# Designing a nanobody against a UPF0102 protein

The target was A2731_02300, a UPF0102 family protein from Candidatus Buchananbacteria.

Target sequence: MSNNKKIGKSGERIAKWYFKNRGYQILETNYHTRQGEIDIICKKDMELVFVEVKTRTSTSFGYPEQAINEQKQKHLAEAIEKFVSEYQGQIELIRIDAICIQLNSHGKASIKHFENIIQDTNHNDFEN

The binder was a nanobody of 112 residues, numbered here sequentially along the chain rather than by an antibody scheme.

Starting design: EVQLVESGGGLVQAGGSLRLSCVASGITISSKYNAWYRQPPGNERDWVATIYRNKPFYADSVKGRFTVSRDNAKNTLYLQMNSLEPEDTATYYCWDLSSFIWGQGTLVTVSS

Folding the sequences together gives this model.
């Protein structure tokens, strides 16, 4: 197992805990389609949330905050539409979030959660 | 190429009605999920209504007054707004799942 794969699994585990601790129900992890993947799909009430997880171990670049580029948005839209077509529950709101996790060499994690990264124009200040 | 264009906003007296339209071009609007949002002056964008698999859902603040609908033949999403109140003053936006895009918005001003 590569070092990057171990780091990614740690970040995904922390992200799942983060959302569970805040009352979300995890519906899927690592949801795959032909065009893309979604790291976490969760819900709270009738709000369905699709989460992109970014994990880093180096502090040389700071927190990995990035806007979802046009190509990534297209892939996300296709994956989300596929999930929604199969979903049996009721949906009032769809939300796309990013969660950035910085791991230090001593296992301590810093978490930054960005809500509505595609649907909220006030988050256009995302760093590249 | 791909656009959502909202229209139908304007100035209206409290108690009045407006019908908003959102016309898509360059794509077919989603048959599964479309939503209306609004942004009051100086505030964040708030959810107003969703149409999901032909079932409507509404924010508590508009329930019973607003009706969302979709006309697939015209590639158009609608929001019928009745019994308007000054608190409904906002720029109204539509959002389409299949394209992930917003329209430019249409301003609704409700005067007392």
């Amino acid at each position: 197992m590569s070092n990057n794969k171990k780091i990614g699994k740690s970040g995904e585990r922390i992200a799942k805990w983060y959302f569970k601790n805040r009352g979300y129900q995890i519906l899927e992890t690592n949801y795959h389609t032909r065009q893309g993947e979604i790291d976490i799909i969760c819900k709270k009430d009738m709000e369905l949330v699709f989460v992109e997880v970014k994990t880093r171990t180096s502090t040389s670049f700071g927190y990995p905050e990035q806007a979802i580029n046009e190509q990534k948005q297209k892939h996300l839209a296709e994956a989300i539409e596929k999930f929604v077509s199969e979903y049996q529950g009721q949906i009032e709101l769809i939300r796309i979030d990013a969660i950035c996790i910085q791991l230090n060499s001593h296992g301590k994690a810093s978490i930054k959660h960005f809500e509505n990264i595609i649907q909220d124009t006030n988050h256009n200040d995302f760093e590249n | 190429e791909v656009q959502l264009v909202e229209s139908g906003g304007g100035l209206v007296q409290a108690g009045g009605s407006l019908r908003l339209s959102c016309v898509a071009s360059g794509i077919t609007i989603s048959s599964k999920y479309n939503a209306w949002y609004r942004q009051p002056p100086g505030n964040e964008r708030d959810w107003v209504a969703t149409i999901y698999r032909n079932k409507p859902f509404y924010a508590d603040s508009v329930k019973g007054r607003f009706t969302v609908s979709r006309d697939n033949a015209k590639n158009t999403l609608y929001l019928q707004m009745n019994s308007l109140e000054p608190e409904d003053t906002a720029t109204y936006y539509c959002w389409d799942l299949s394209s992930f895009i917003w329209g430019q918005g249409t301003l609704v001003t409700v005067s007392s």

The site on the target comprised a helix face from Gln73 to Glu86, a loop leading into the strand bearing Leu93, Ile94 and Ile96, and a stretch around Ile118. All complexes were modelled, and every binding outcome is a prediction drawn from them, not a measurement.

Replacements were always made in the nanobody, on the current lead, which at first was the starting design.

## 1. Tyr33 to Phe, Phe57 to Lys

Tyr33, in CDR1, lay along target residues Ile91 to Ile94 and hydrogen-bonded to the backbone of Glu92 and Ile94. Phe57, in CDR2, rested on the target's Gln90 and Glu92. With both replaced, predicted affinity was far lower, and no reliable binding pose emerged. Losing the tyrosine hydroxyl may have mattered, but Lys57 could also have been responsible.

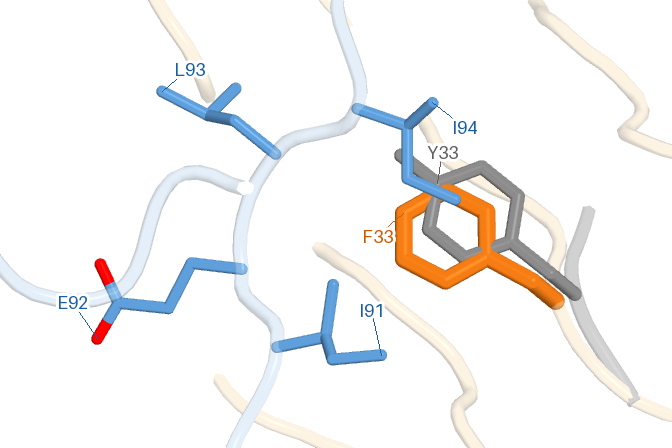
Tyr33 to Phe beside Ile91, Glu92, Leu93 and Ile94, with the old side chain gray, the new one orange and target residues blue. The close-ups each come from a single predicted structure, whose polar contacts are dashed; the text follows the consensus of the predictions, so the two can differ.

## 2. Phe100 to Tyr

Phe100, in CDR3, sat among the target's Leu76, Ala77, Ile80, Ile96 and Ile118. The computed verdict on tyrosine was strongly destabilizing for binding. The model found no convincing pose. Since only a hydroxyl had been added, this nonpolar patch probably had no room or partner for it.

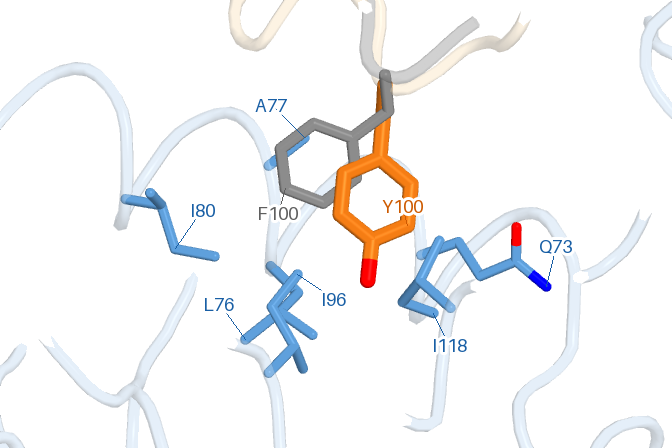
Phe100 to Tyr among target Leu76, Ala77, Ile80, Ile96 and Ile118.

## 3. Tyr33 to Ile, Phe100 to Tyr

This variant altered both Tyr33, on the target strand, and Phe100, in the nonpolar patch. Its predicted binding was severely impaired, again without a dependable pose. Tyr100 had done as much by itself, so little could be learned about Ile33.

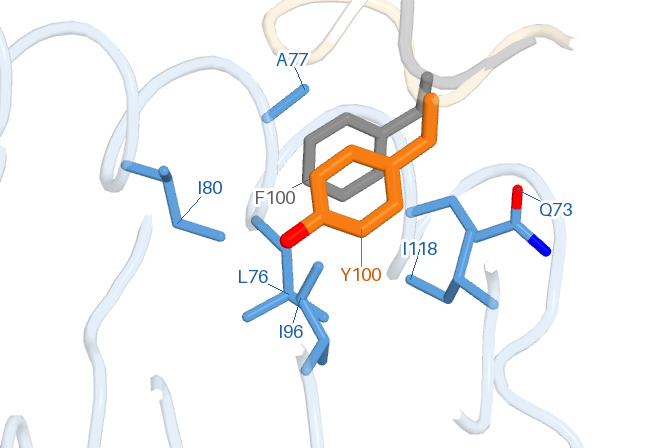
Phe100 to Tyr, laid onto the earlier design's pose, near target Leu76, Ile80, Ile96 and Ile118.

## 4. Ser30 to Tyr, Tyr33 to His

Ser30, in CDR1, only grazed the target's Glu81, whereas Tyr33 bonded to its backbone. The new form performed far worse than the current lead in the prediction, and its placement was uncertain. Histidine may have been too short to make tyrosine's bonds, or Tyr30 too bulky.

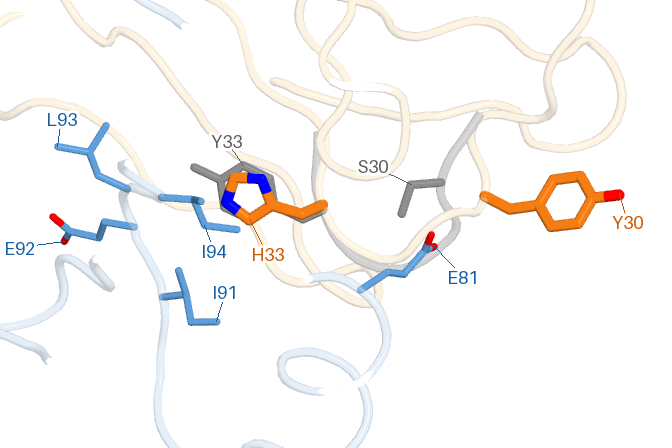
Tyr33 to His and Ser30 to Tyr, laid onto the earlier design's pose, near target Glu81 and Ile91 to Ile94.

## 5. Tyr52 to Phe, Phe57 to His

Tyr52, in CDR2, touched the target's Val84, Gln90 and Ile91 and bonded to the Tyr87 backbone. Phe57 lay against Gln90 and Glu92. This variant was predicted to bind more tightly and became the current lead.

Phe52 gave up the hydrogen bond but kept the packing. His57 kept its neighbours, reached the target's Met46 and hydrogen-bonded to Gln90. A polar ring plausibly suited that polar surface, although neither replacement was tested alone.

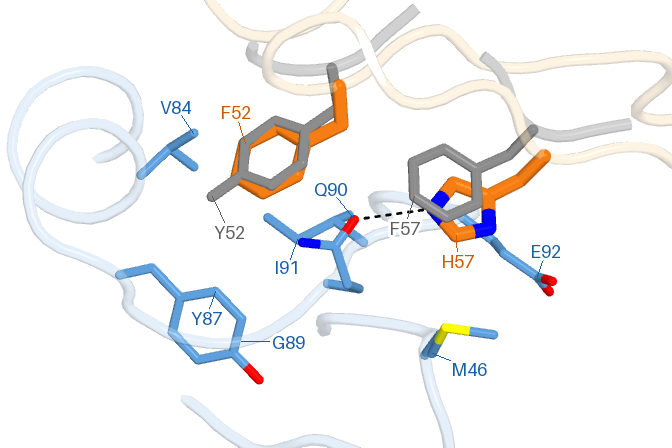
Tyr52 to Phe and Phe57 to His near target Met46, Val84, Tyr87, Gln90, Ile91 and Glu92.

## 6. Tyr33 to Val, Phe100 to Ile

Tyr33 still gripped the target strand, while Phe100 covered the nonpolar patch and target Gln73. Once both were replaced, expected affinity fell steeply. Val33 touched only Ile94 and made no backbone bonds, and Ile100 lost Ile80. Nanobody Arg53, Leu97 and Trp102 also shed contacts, suggesting a wider loosening.

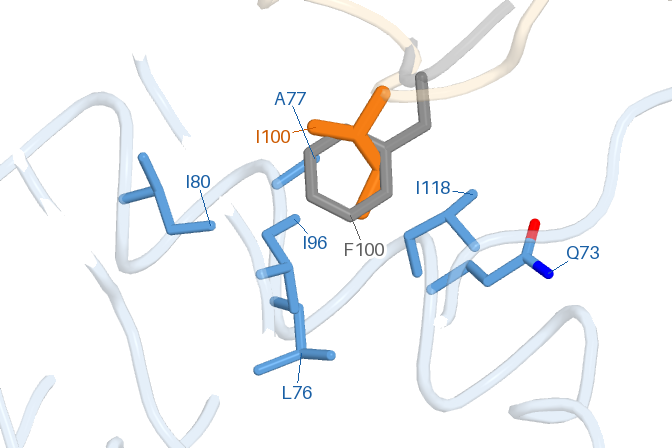
Phe100 to Ile among target Gln73, Leu76, Ala77, Ile80, Ile96 and Ile118.

## 7. Lys32 to Arg, Phe100 to Trp

Lys32, in CDR1, just brushed the target's Val84, and Phe100 occupied the patch. The pair was judged destabilizing for modelled binding. Yet Arg32 formed a salt bridge with target Glu81 and touched Ser85, while Trp100 kept its packing partners and added a bond from its backbone to Gln73. These contacts did not explain the decline.

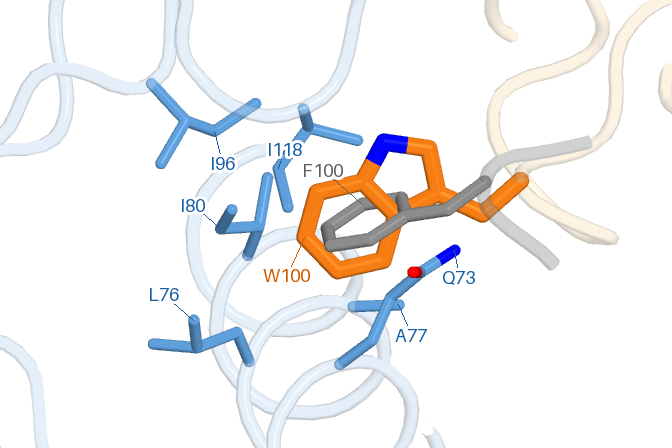
Phe100 to Trp among target Gln73, Leu76, Ala77, Ile80, Ile96 and Ile118.

## 8. Phe52 to Asp, Phe100 to Ala

Phe52 lay on the target's Val84, Gln90 and Ile91, and Phe100 in the patch. Predicted binding was essentially unchanged, and the current lead stayed.

Ala100 lost the packing but bonded through its backbone to Gln73, and Asp52 bonded to the Ile91 backbone. Nanobody Arg53 and Ser98 gained bonds to target Gly89 and Glu81, though other contacts disappeared. New polar interactions may have offset the missing rings.

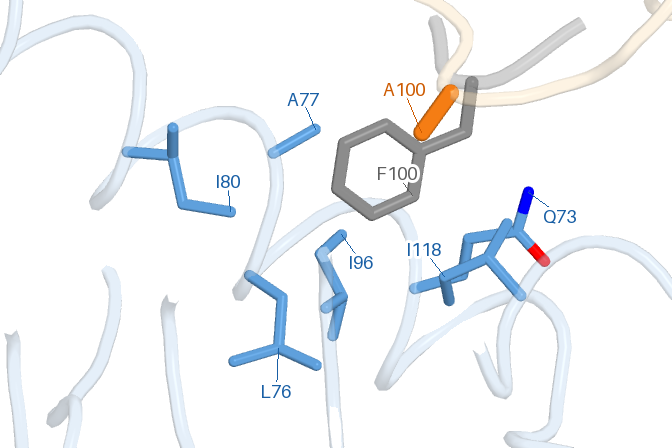
Phe100 to Ala near target Gln73, Leu76, Ile80, Ile96 and Ile118.

## 9. Lys55 to Asn, Leu97 to Val

Lys55, in CDR2, hardly reached the target's Gln90. Leu97, in CDR3, spanned its Ile80, Glu81, Val84 and Ile94. The variant performed on a par with the current lead in the model and was not kept. Asn55 hydrogen-bonded to Gln90, while Val97 retained only Ile94, so a gain and a loss perhaps cancelled.

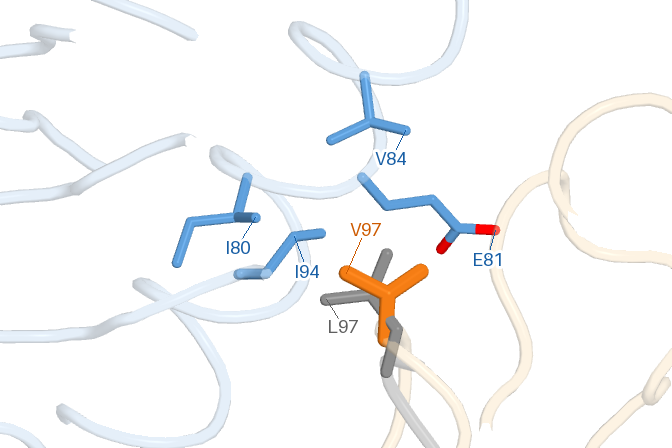
Leu97 to Val near target Ile80, Glu81, Val84 and Ile94.

## 10. Tyr33 to Phe, Leu97 to Tyr

Tyr33 bonded to the target strand, and Leu97 bridged that strand and the helix. This variant was expected to bind less tightly. Tyr97 kept leucine's contacts and added a hydrogen bond to target Glu81. Phe33 still lay along the strand but made neither backbone bond, which pointed to the missing hydroxyl without proving it the cause.

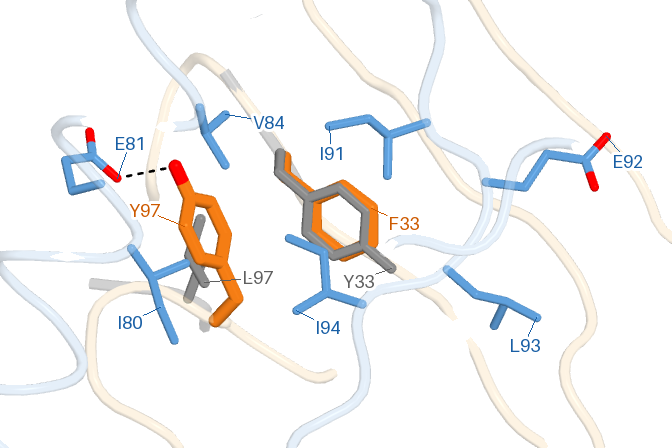
Leu97 to Tyr and Tyr33 to Phe near target Ile80, Glu81, Val84 and Ile91 to Ile94.

## 11. Ser98 to Arg

Ser98, in CDR3, made only glancing contact with the target's Ala77 and Glu81. With arginine in place, predicted affinity stayed about the same, and serine was retained. Arg98 did form a salt bridge with Glu81. Such pairs often yield little, because charges must shed water and a long side chain loses freedom.

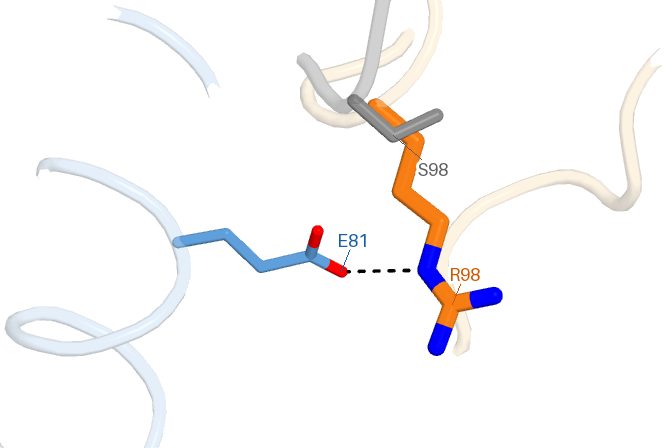
Ser98 to Arg beside target Glu81.

## 12. Thr50 to Val, Arg53 to Phe

In CDR2, Thr50 bonded to the backbone of target Glu92, and Arg53 to that of Val84, Ser85 and Tyr87. The computed effect was strongly destabilizing for binding, and no trustworthy pose remained. Neither new side chain could hydrogen-bond. Arg53 had probably capped the end of the helix, where free carbonyls favor a positive donor, but either loss could have dominated.

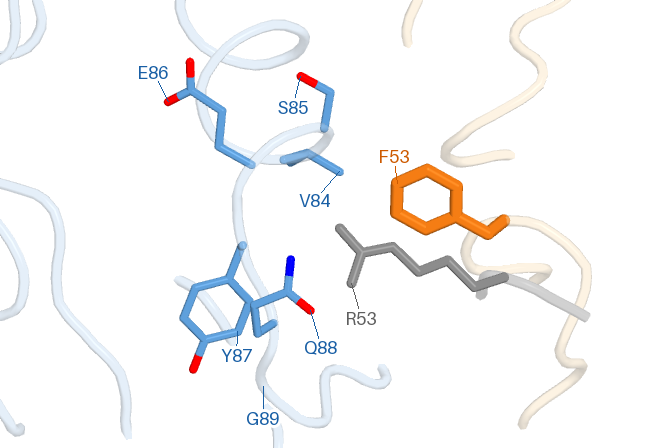
Arg53 to Phe beside target Val84 to Gly89.

## 13. Thr50 to Ala, Phe52 to Tyr

Thr50 bonded to the target's Glu92 backbone, and Phe52 rested on Val84, Gln90 and Ile91. Modelled binding was badly impaired. Ala50 scarcely reached Glu92, although nanobody Trp47 picked up a bond there. Tyr52 bonded to the Val84 and Tyr87 backbone while Arg53 lost its Val84 bond, so the hydroxyl may have competed with the arginine.

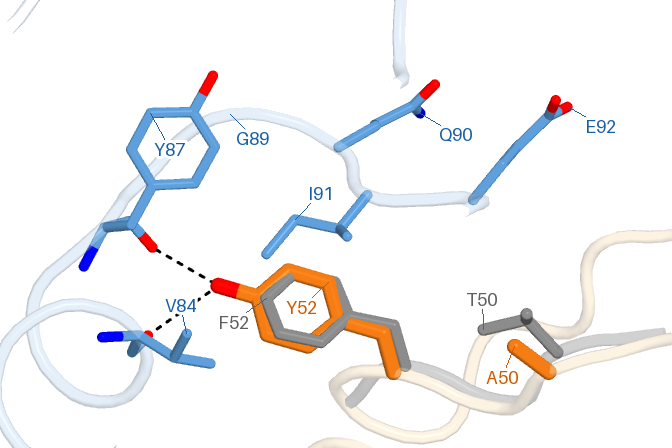
Phe52 to Tyr and Thr50 to Ala near target Val84, Tyr87, Gln90, Ile91 and Glu92.

## 14. Lys32 to Asn

In the current lead, Lys32 only skimmed the target's Val84. The asparagine form was predicted to perform better and became the new lead. Asn32 hydrogen-bonded to target Glu81 and rested on Ser85, though His57 slipped off Met46. A short, neutral amide probably engaged the helix at little cost in flexibility.

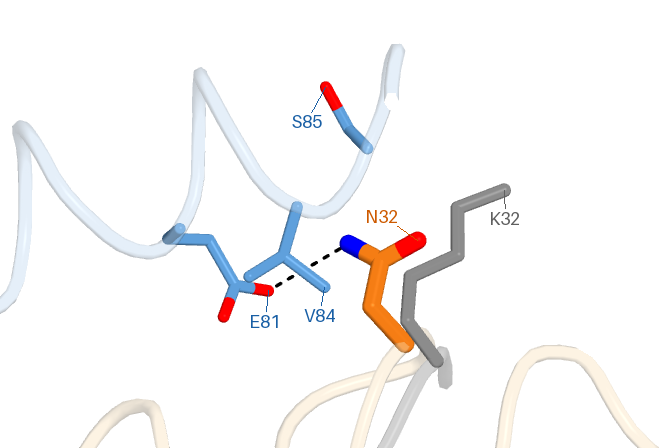
Lys32 to Asn beside target Glu81, Val84 and Ser85.

## 15. Ser31 to Pro, Phe100 to Leu

Ser31, in CDR1, lay at the fringe of target Glu81, and Phe100 in the nonpolar patch. The variant was expected to bind more tightly, and both replacements were carried forward.

Pro31 remained peripheral. Leu100 traded target Ile80 for Gln73, and nanobody Ser98 gained a bond to Glu81. Proline may have stiffened CDR1, or leucine may have let CDR3 settle closer.

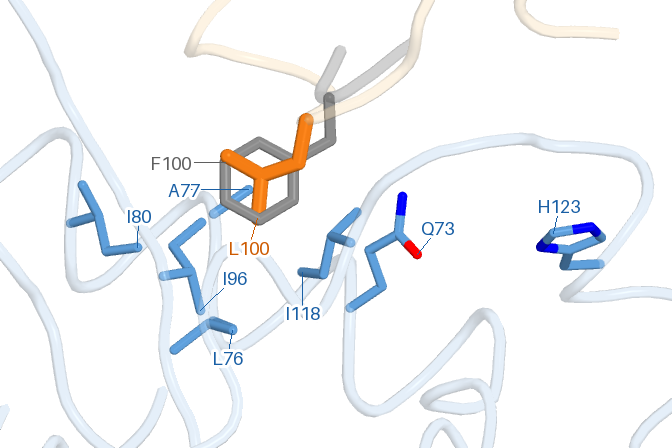
Phe100 to Leu among target Gln73, Leu76, Ala77, Ile80, Ile96 and Ile118.

## 16. Tyr33 to Leu, His57 to Asp

Tyr33 held the target strand, while His57 bonded to Gln90 and touched Glu92. After both replacements, computed affinity was much lower. Leu33 reached only Ile91 and Ile94, without backbone bonds. Asp57 lost the Gln90 bond and put a negative charge beside Glu92, so repulsion probably added to the cost.

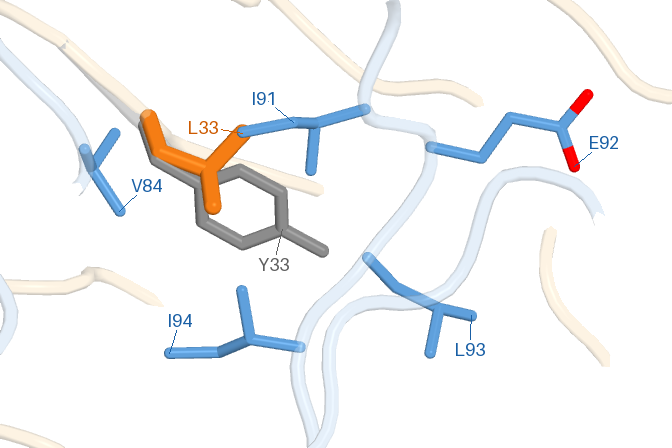
Tyr33 to Leu near target Val84 and Ile91 to Ile94.

## 17. Ser30 to Ala, Ser99 to Val

Ser30 now hydrogen-bonded to the target's Glu81, and the backbone of Ser99, in CDR3, to Gln73. The predicted verdict was destabilizing for binding. Val99 preserved the backbone bond, but Ala30 made no lasting contact and nanobody Ser98 also let go of Glu81. Weaker bonding around that glutamate was a likely cause.

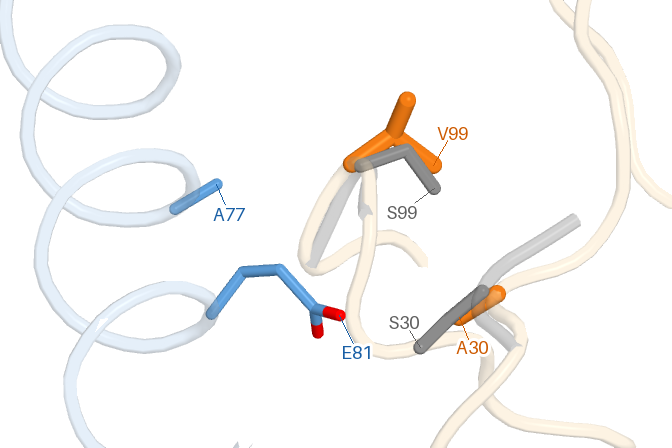
Ser99 to Val and Ser30 to Ala near target Ala77 and Glu81.

## 18. Ser99 to Lys, Leu100 to Val

Ser99 bonded to the target's Gln73, and Leu100 sat in the patch. Predicted binding was greatly impaired. Lys99 lost that bond and only grazed target Lys74 and Ala77, while Val100 no longer reached Leu76. Nanobody His57 and Ser98 lost their hydrogen bonds too. Since the even smaller Ala100 had been tolerated in another setting, a shifted CDR3 seemed likelier than lost bulk alone.

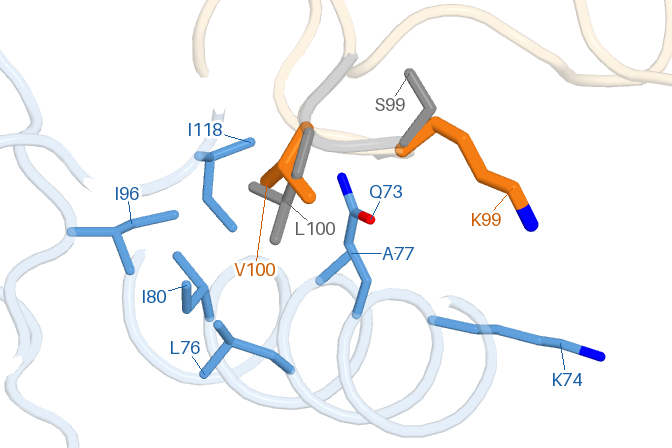
Leu100 to Val and Ser99 to Lys near target Gln73, Lys74, Leu76, Ala77 and Ile96.

## 19. Phe52 to Tyr, Leu100 to Phe

Phe52 touched the target's Val84, Gln90 and Ile91, and Leu100 the patch. With both starting residues restored, the variant performed worse than the current lead in the prediction. Phe100 regained Ile80, and Tyr52 bonded to the Gly89 backbone but left Gln90. Nanobody Tyr33, Trp95 and Leu97 each lost a nonpolar contact, hinting at a poorer overall fit.

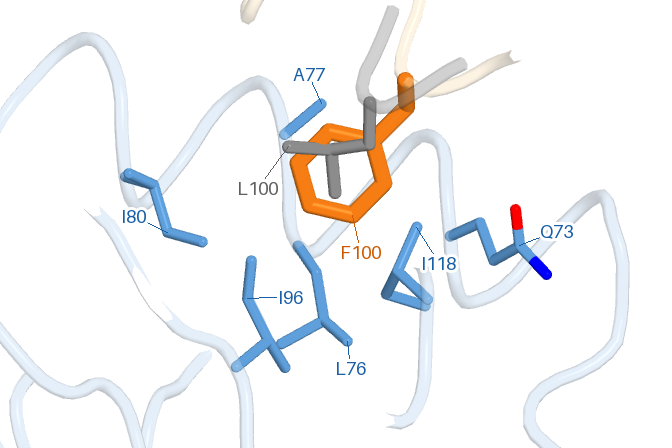
Leu100 to Phe among target Gln73, Leu76, Ala77, Ile80, Ile96 and Ile118.

## What the predictions favored

The best design was variant 15, carrying Pro31, Asn32, Phe52, His57 and Leu100. It was predicted to bind far better than the starting design, with a confidently modelled interface.

Final design: EVQLVESGGGLVQAGGSLRLSCVASGITISPNYNAWYRQPPGNERDWVATIFRNKPHYADSVKGRFTVSRDNAKNTLYLQMNSLEPEDTATYYCWDLSSLIWGQGTLVTVSS

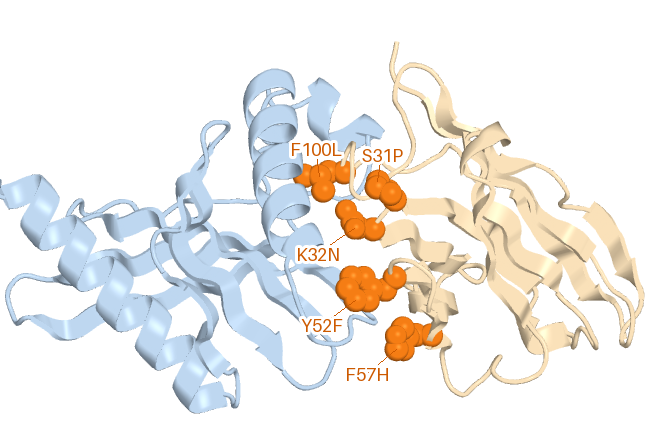
The final complex, with the target pale blue, the binder pale orange and side chains that differ from the start as orange spheres.

The predictions favored side chains that bonded to the target's backbone: Tyr33 and Thr50 along the strand, and Arg53 at the helix end. Every variant that replaced one of them fared worse, although always with a second replacement present.

Nonpolar surfaces were best served by Leu100 in the patch around target Leu76 and Ile96, Leu97 between helix and strand, and Phe52 on Val84 and Ile91. Nanobody Tyr37, Trp47, Trp95 and Trp102 added packing and Arg45 paired with target Asp120, but these were never varied.

At target Glu81, the models preferred small neutral donors, namely Ser30, Asn32 and Ser98, while added salt bridges brought no evident gain. His57 suited target Gln90. The predictions argued most directly against tyrosine at position 100 and, less conclusively, against an acid at 57, lysine at 99, and valine or isoleucine at 100.